# Tuning a minibinder against the archaeal protein H5T46_00065

The target is UPF0251 protein H5T46_00065 from Archaea, possibly a single domain of it. Its binding site combines an exposed strand edge with a neighbouring helical surface.

Target sequence: MPRRARRRIGCHPKCLMFKPRGIPGRELEHVVLKLQEIEAMRLVDLEGLTQEEAAEKMGVSRKTLWMDLKSGRRKVVDALVNGKAILIEGIDAP

Starting minibinder, 88 residues: HSDAEIERQAARIFAQLVEADENGDDEPLQLEFEITSPAEWARFLKALARLFREYEKENGGKVSEAFKRLMDIVEVLLKLAERALAAQ

Binder strand 1 pairs with the target backbone between C15 and R21. Binder helix 3 lies across target M41, R42, D45, L46, R73 and V76, while helix 2 reaches target F18.

All structures and effects on binding here are computed predictions, not measurements. Each candidate is built from and compared with the baseline, the best design so far.

## E32->H + I73->D

Binder E32, on the strand, forms a salt bridge with target K19, and I73 in helix 3 rests against target I38 and I88. Would you expect E32->H + I73->D to help this binder engage the target?

Result: No, it is predicted to hinder engagement severely. No reliable pose emerges. Burying aspartate among isoleucines is a likely cost, though the other substitution may contribute.

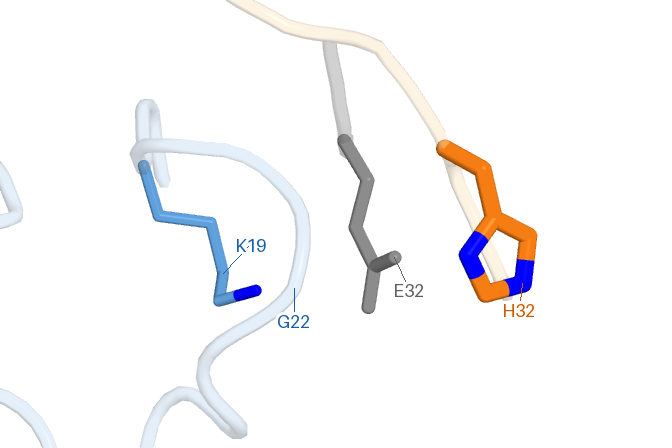
E32->H, overlaid on the baseline pose near target K19 and G22, with the old side chain gray, the new one orange and target residues blue. Dashes in these pictures mark polar contacts in a single prediction; the text follows the consensus of the predictions, so the two can differ.

## L45->F

Binder L45, in helix 2, has no consistent target contact. Is L45->F expected to be affinity-enhancing or affinity-reducing?

Result: Expected to be neither, so the baseline stands. The ring reaches target F18, and binder D25 gains a backbone hydrogen bond to target K14. Added contacts do not guarantee a better design.

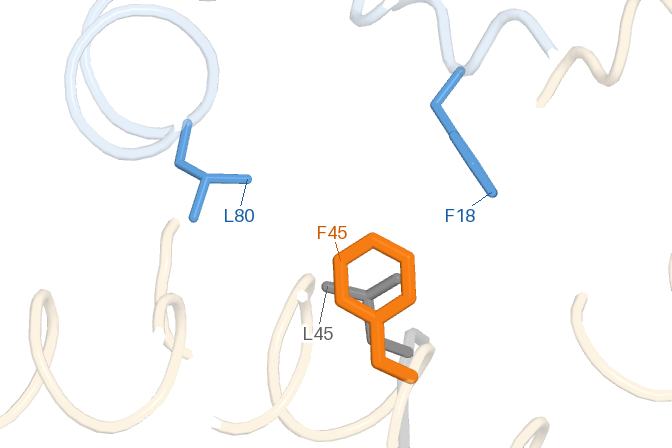
L45->F beside target F18 and L80.

## L48->F + R83->K

Binder L48 in helix 2 grazes target F18. Binder R83 in helix 3 forms a salt bridge with target D45, near the like-charged target R73. What is the expected affinity change for L48->F + R83->K?

Result: A predicted decrease, with the binder's placement uncertain. Lysine may pair less well with the aspartate, or phenylalanine may crowd the binder's core.

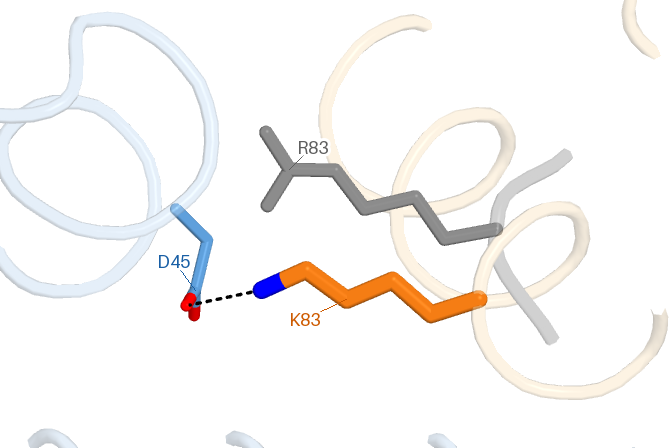
R83->K with target D45.

## L80->P + A84->V

In helix 3, binder L80 touches target R73 and V76, while A84 has no regular partner. Would you expect L80->P + A84->V to help engagement?

Result: No, it is predicted to hinder it. The complex is too uncertain for contacts to be read. Proline lacks the backbone NH that a helix needs and may distort this one, but valine could also cost something.

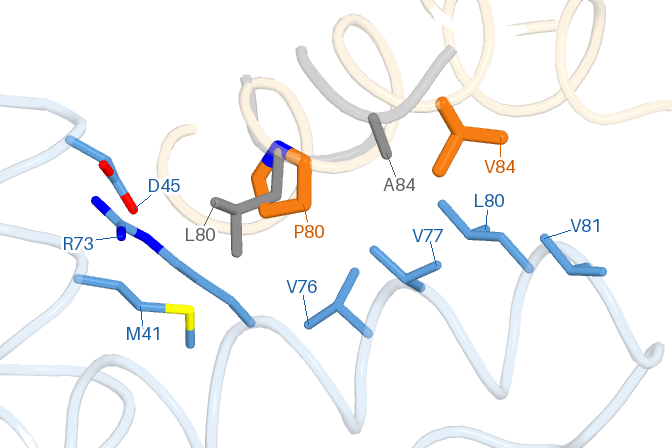
L80->P + A84->V among target M41, D45, R73, V76 and V77.

## Q30->Y + E32->A

On the binder strand, Q30 lies against target M17 and E32 pairs with target K19. Is Q30->Y + E32->A expected to enhance or reduce affinity?

Result: Expected to do neither, and the baseline is unchanged. The pose shifts, tyrosine keeps the M17 contact, and alanine only brushes K19. The salt bridge seems dispensable, unless tyrosine offsets its loss.

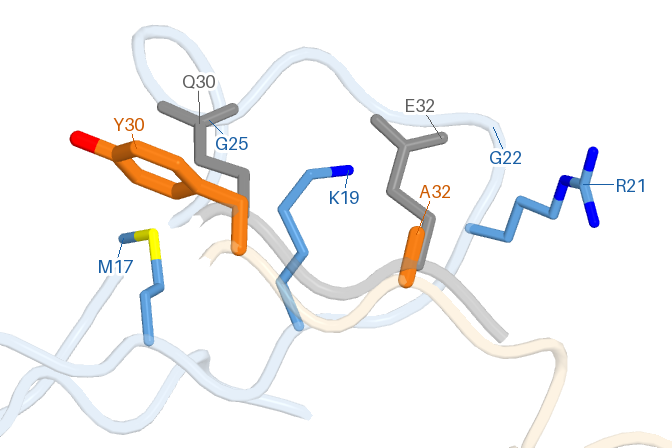
Q30->Y + E32->A near target M17, K19 and R21.

## D26->K + I73->M

Binder loop residue D26 touches target H12, and binder I73 meets target I38 and I88. What affinity change is expected for D26->K + I73->M?

Result: A predicted decrease, without a dependable pose. Lysine may be unwelcome near target K14, or flexible methionine may fit less snugly than isoleucine.

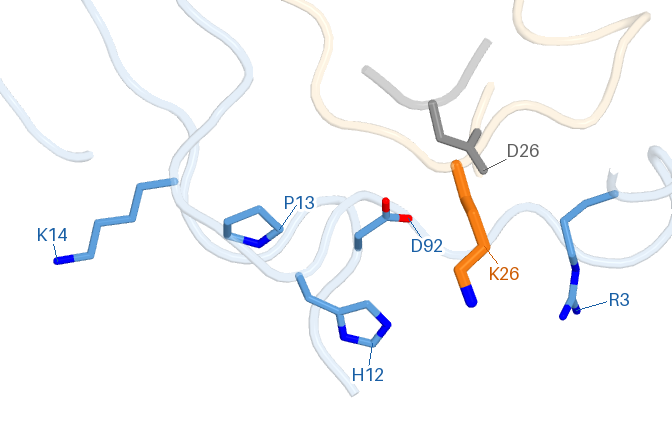
D26->K near target H12, P13, K14 and D92.

## F33->Y + V76->T + L80->T

Binder F33, on the strand, contacts target F18 and K19 and bonds to the R21 backbone. In helix 3, binder V76 touches target M41, R42 and L46, and binder L80 touches target R73 and V76. Would you expect F33->Y + V76->T + L80->T to help engagement?

Result: Yes, it is predicted to help greatly, and this becomes the baseline. Binder Y33 additionally reaches target P20 and L80 and gains a backbone hydrogen bond with K19. Binder T80 keeps its neighbours, adds target M41 and hydrogen-bonds to target D45, while T76 lets go of target L46. Binder I73 trades target I38 for I91, and binder F44 and L70 lose contacts.

Fuller strand pairing and a hydroxyl suited to the aspartate are plausible reasons, but no single substitution can take the credit.

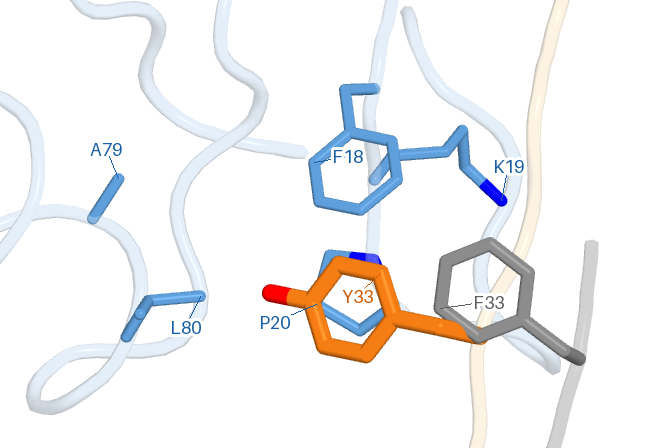
F33->Y with target F18, K19, P20 and L80, the old binder overlaid on the new pose.

## D26->M + Y33->E + R69->K

Binder D26 skims target P13 and K14, and R69 in helix 3 skims target I91. Binder Y33 nestles among target F18, K19, P20 and L80. Is D26->M + Y33->E + R69->K expected to be affinity-enhancing or affinity-reducing?

Result: Expected to be strongly reducing. There is no trustworthy pose. Replacing a ring with a charge in a mostly nonpolar pocket is the likeliest cause, although it is not tested alone.

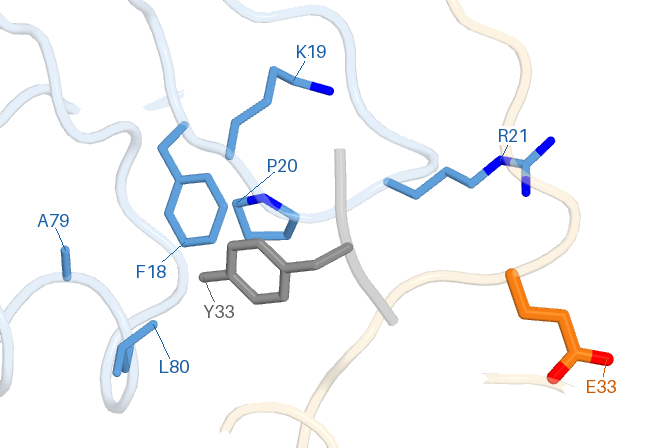
Y33->E, overlaid on the baseline pose, among target F18, K19, P20 and L80.

## A84->V

Binder A84, late in helix 3, now lightly touches target V77. What is the expected affinity change for A84->V alone?

Result: A predicted decrease. Valine sits more fully against V77, but binder A81 loses target L80. The larger, branched side chain may prop the helix away from the surface.

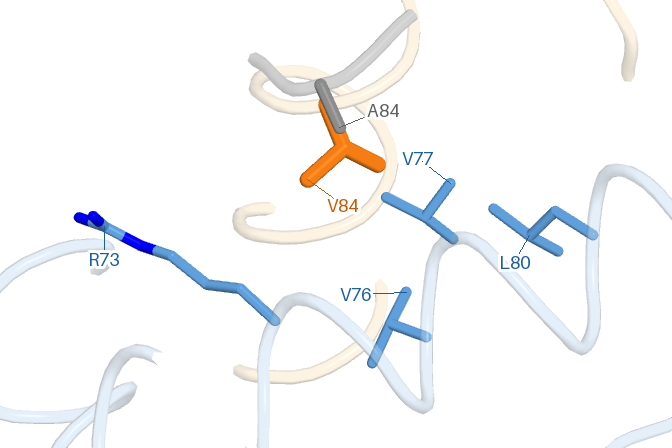
A84->V facing target R73, V76, V77 and L80.

## E32->Y + E75->T + L78->F

Binder E32 touches target R21 and forms its salt bridge with K19. In helix 3, E75 contacts target L46 and L78 contacts target F18. Would you expect E32->Y + E75->T + L78->F to help engagement?

Result: No, predicted engagement seems unaffected, so none is kept. Each new side chain retains the old neighbours, and F78 adds target L80. Binder Y33 gains hydrogen bonds to the backbone of target A79 and K84, but the salt bridge goes and binder W41 loses target F18. Gains and losses may cancel.

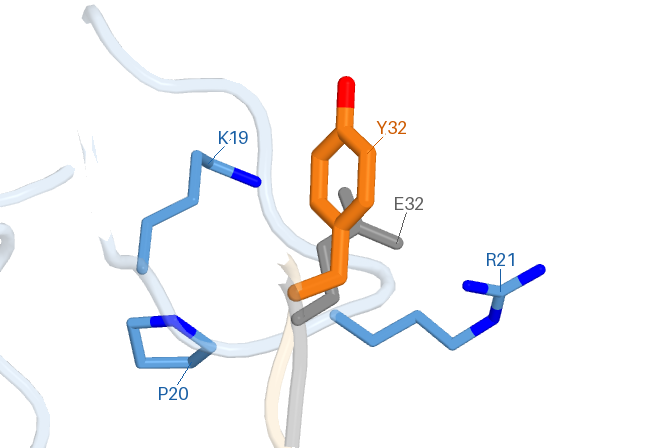
E32->Y beside target K19, P20 and R21.

## D25->S + R69->E

Binder loop residue D25 makes glancing contact with target K14, as binder R69 does with target I91. Is D25->S + R69->E expected to enhance or reduce affinity?

Result: Expected to reduce it sharply. The pose shifts, leaving S25 grazing target R8 and I9 and E69 without a steady partner. Binder L29, Y33 and L78 lose their packing against target L16, L80 and F18, respectively. Lost attraction to target K14 or repulsion from target D92 could be responsible.

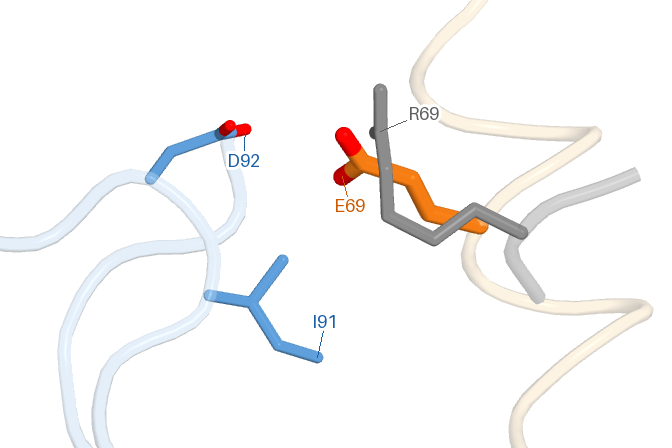
R69->E near target I91 and D92.

## T36->S + A49->R

Neither binder T36, in a loop, nor A49, in helix 2, consistently touches the target. What affinity change is expected for T36->S + A49->R?

Result: A predicted increase, and both join the baseline. S36 still has no steady contact, R49 just reaches target L46, and binder D26 settles against target P13. These modest changes do not clearly explain the gain.

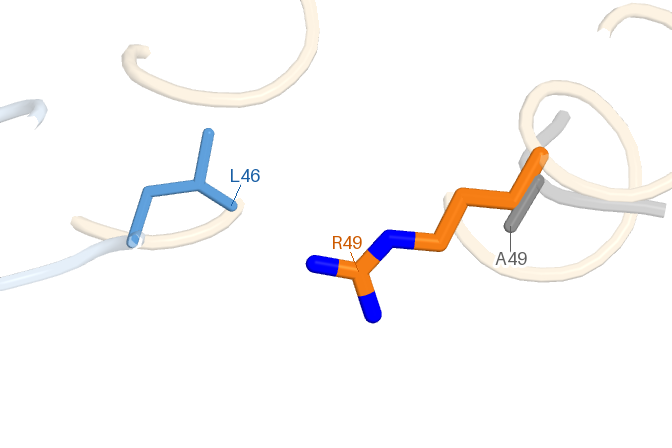
A49->R with target L46.

## Q30->V

Binder Q30 now lies across target M17 and K19. Would you expect Q30->V to help engagement?

Result: Yes, it is predicted to help, and it is carried forward. Valine keeps both partners, binder L85 gains target L80, and binder D26 moves from target P13 to H12. Valine's preference for strands may steady the paired backbone.

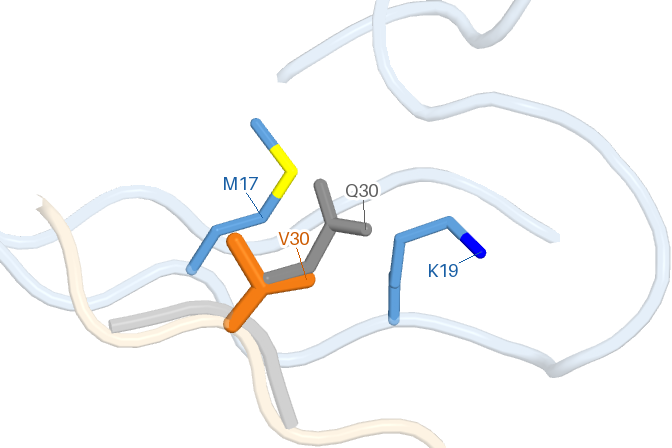
Q30->V beside target M17 and K19.

## L29->I + L78->M

Binder L29 bonds to the backbone of target C15 and M17 and touches L16. Binder L78 contacts target F18. Is L29->I + L78->M expected to be affinity-enhancing or affinity-reducing?

Result: Expected to be enhancing, so both enter the baseline. I29 keeps those interactions and adds target K14, while M78 has no steady contact. Binder L70 and L77 gain target I91 and I86, respectively, and binder E34 loses target R21. Isoleucine may favor the strand, or methionine may let helix 3 resettle.

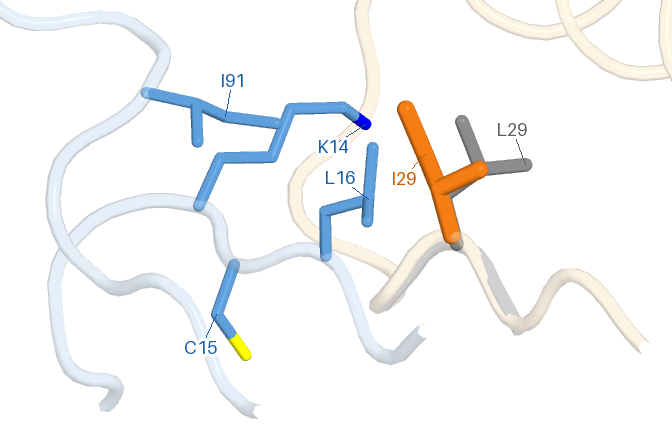
L29->I among target K14, C15, L16 and I91.

## T76->E + T80->N

Binder T76 rests on target M41 and R42. Binder T80 touches target M41, R73 and V76 and hydrogen-bonds to D45. What is the expected affinity change for T76->E + T80->N?

Result: A large predicted decrease, with no reliable placement. These larger, more polar side chains probably fit poorly around target M41, despite the chance of pairing glutamate with R42.

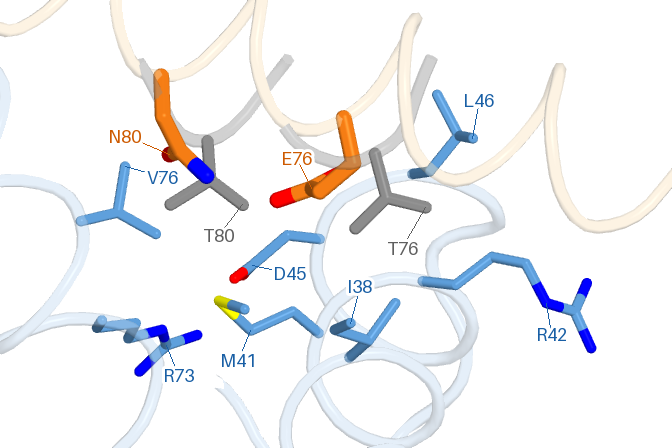
T76->E + T80->N facing target M41, R42, D45, R73 and V76.

## L31->A

Mid-strand, binder L31 contacts target L16 and F18 and bonds to the backbone of M17 and K19. Would you expect L31->A to help engagement?

Result: No, it is predicted to hinder it. Alanine keeps the backbone bonds and F18 but loses L16. Despite some new contacts elsewhere, binder Y33, L70 and L77 lose target L80, I91 and I86, respectively. Leucine probably fills space that alanine leaves empty.

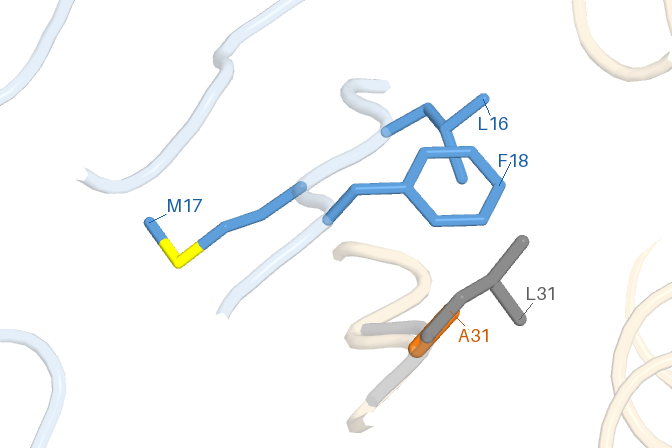
L31->A beside target L16, M17 and F18.

## The resulting design

The best design carries L29->I + Q30->V + F33->Y + T36->S + A49->R + V76->T + L78->M + L80->T. It is predicted to engage the target far better than the starting binder, with a confidently modelled interface.

Final sequence: HSDAEIERQAARIFAQLVEADENGDDEPIVLEYEISSPAEWARFLKALRRLFREYEKENGGKVSEAFKRLMDIVETLMKTAERALAAQ

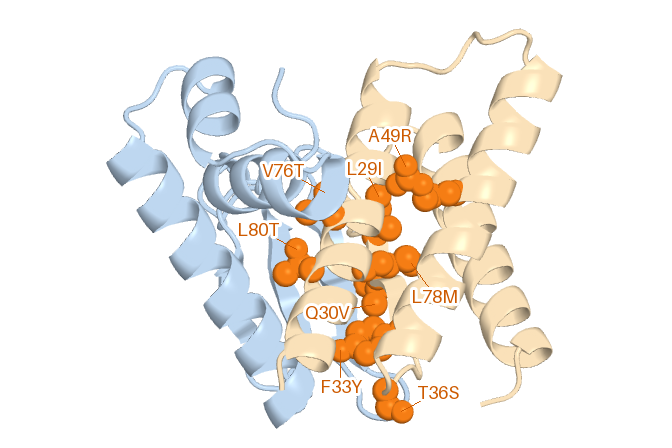
The whole final complex, with the target pale blue, the binder pale orange and side chains that differ from the start as orange spheres.

## What this target wants

The predictions favor a binder strand paired with target C15 through R21, with beta-branched hydrophobic residues at binder positions 29 and 30, leucine at 31 and tyrosine at 33. Binder L31, Y33, W41 and L77 gather around target F18. Binder position 32 appears more tolerant.

On binder helix 3, they favor isoleucine at 73, compact threonines at 76 and 80 against target M41, and a small residue at 84. Binder T80 and R83 supply polar partners for target D45.

They disfavor shrinking binder L31 to alanine or enlarging A84 to valine. With less certainty, because the substitutions come in groups, they also argue against acidic residues at binder positions 33, 69, 73 and 76, losing the aspartate at 25, and proline within helix 3.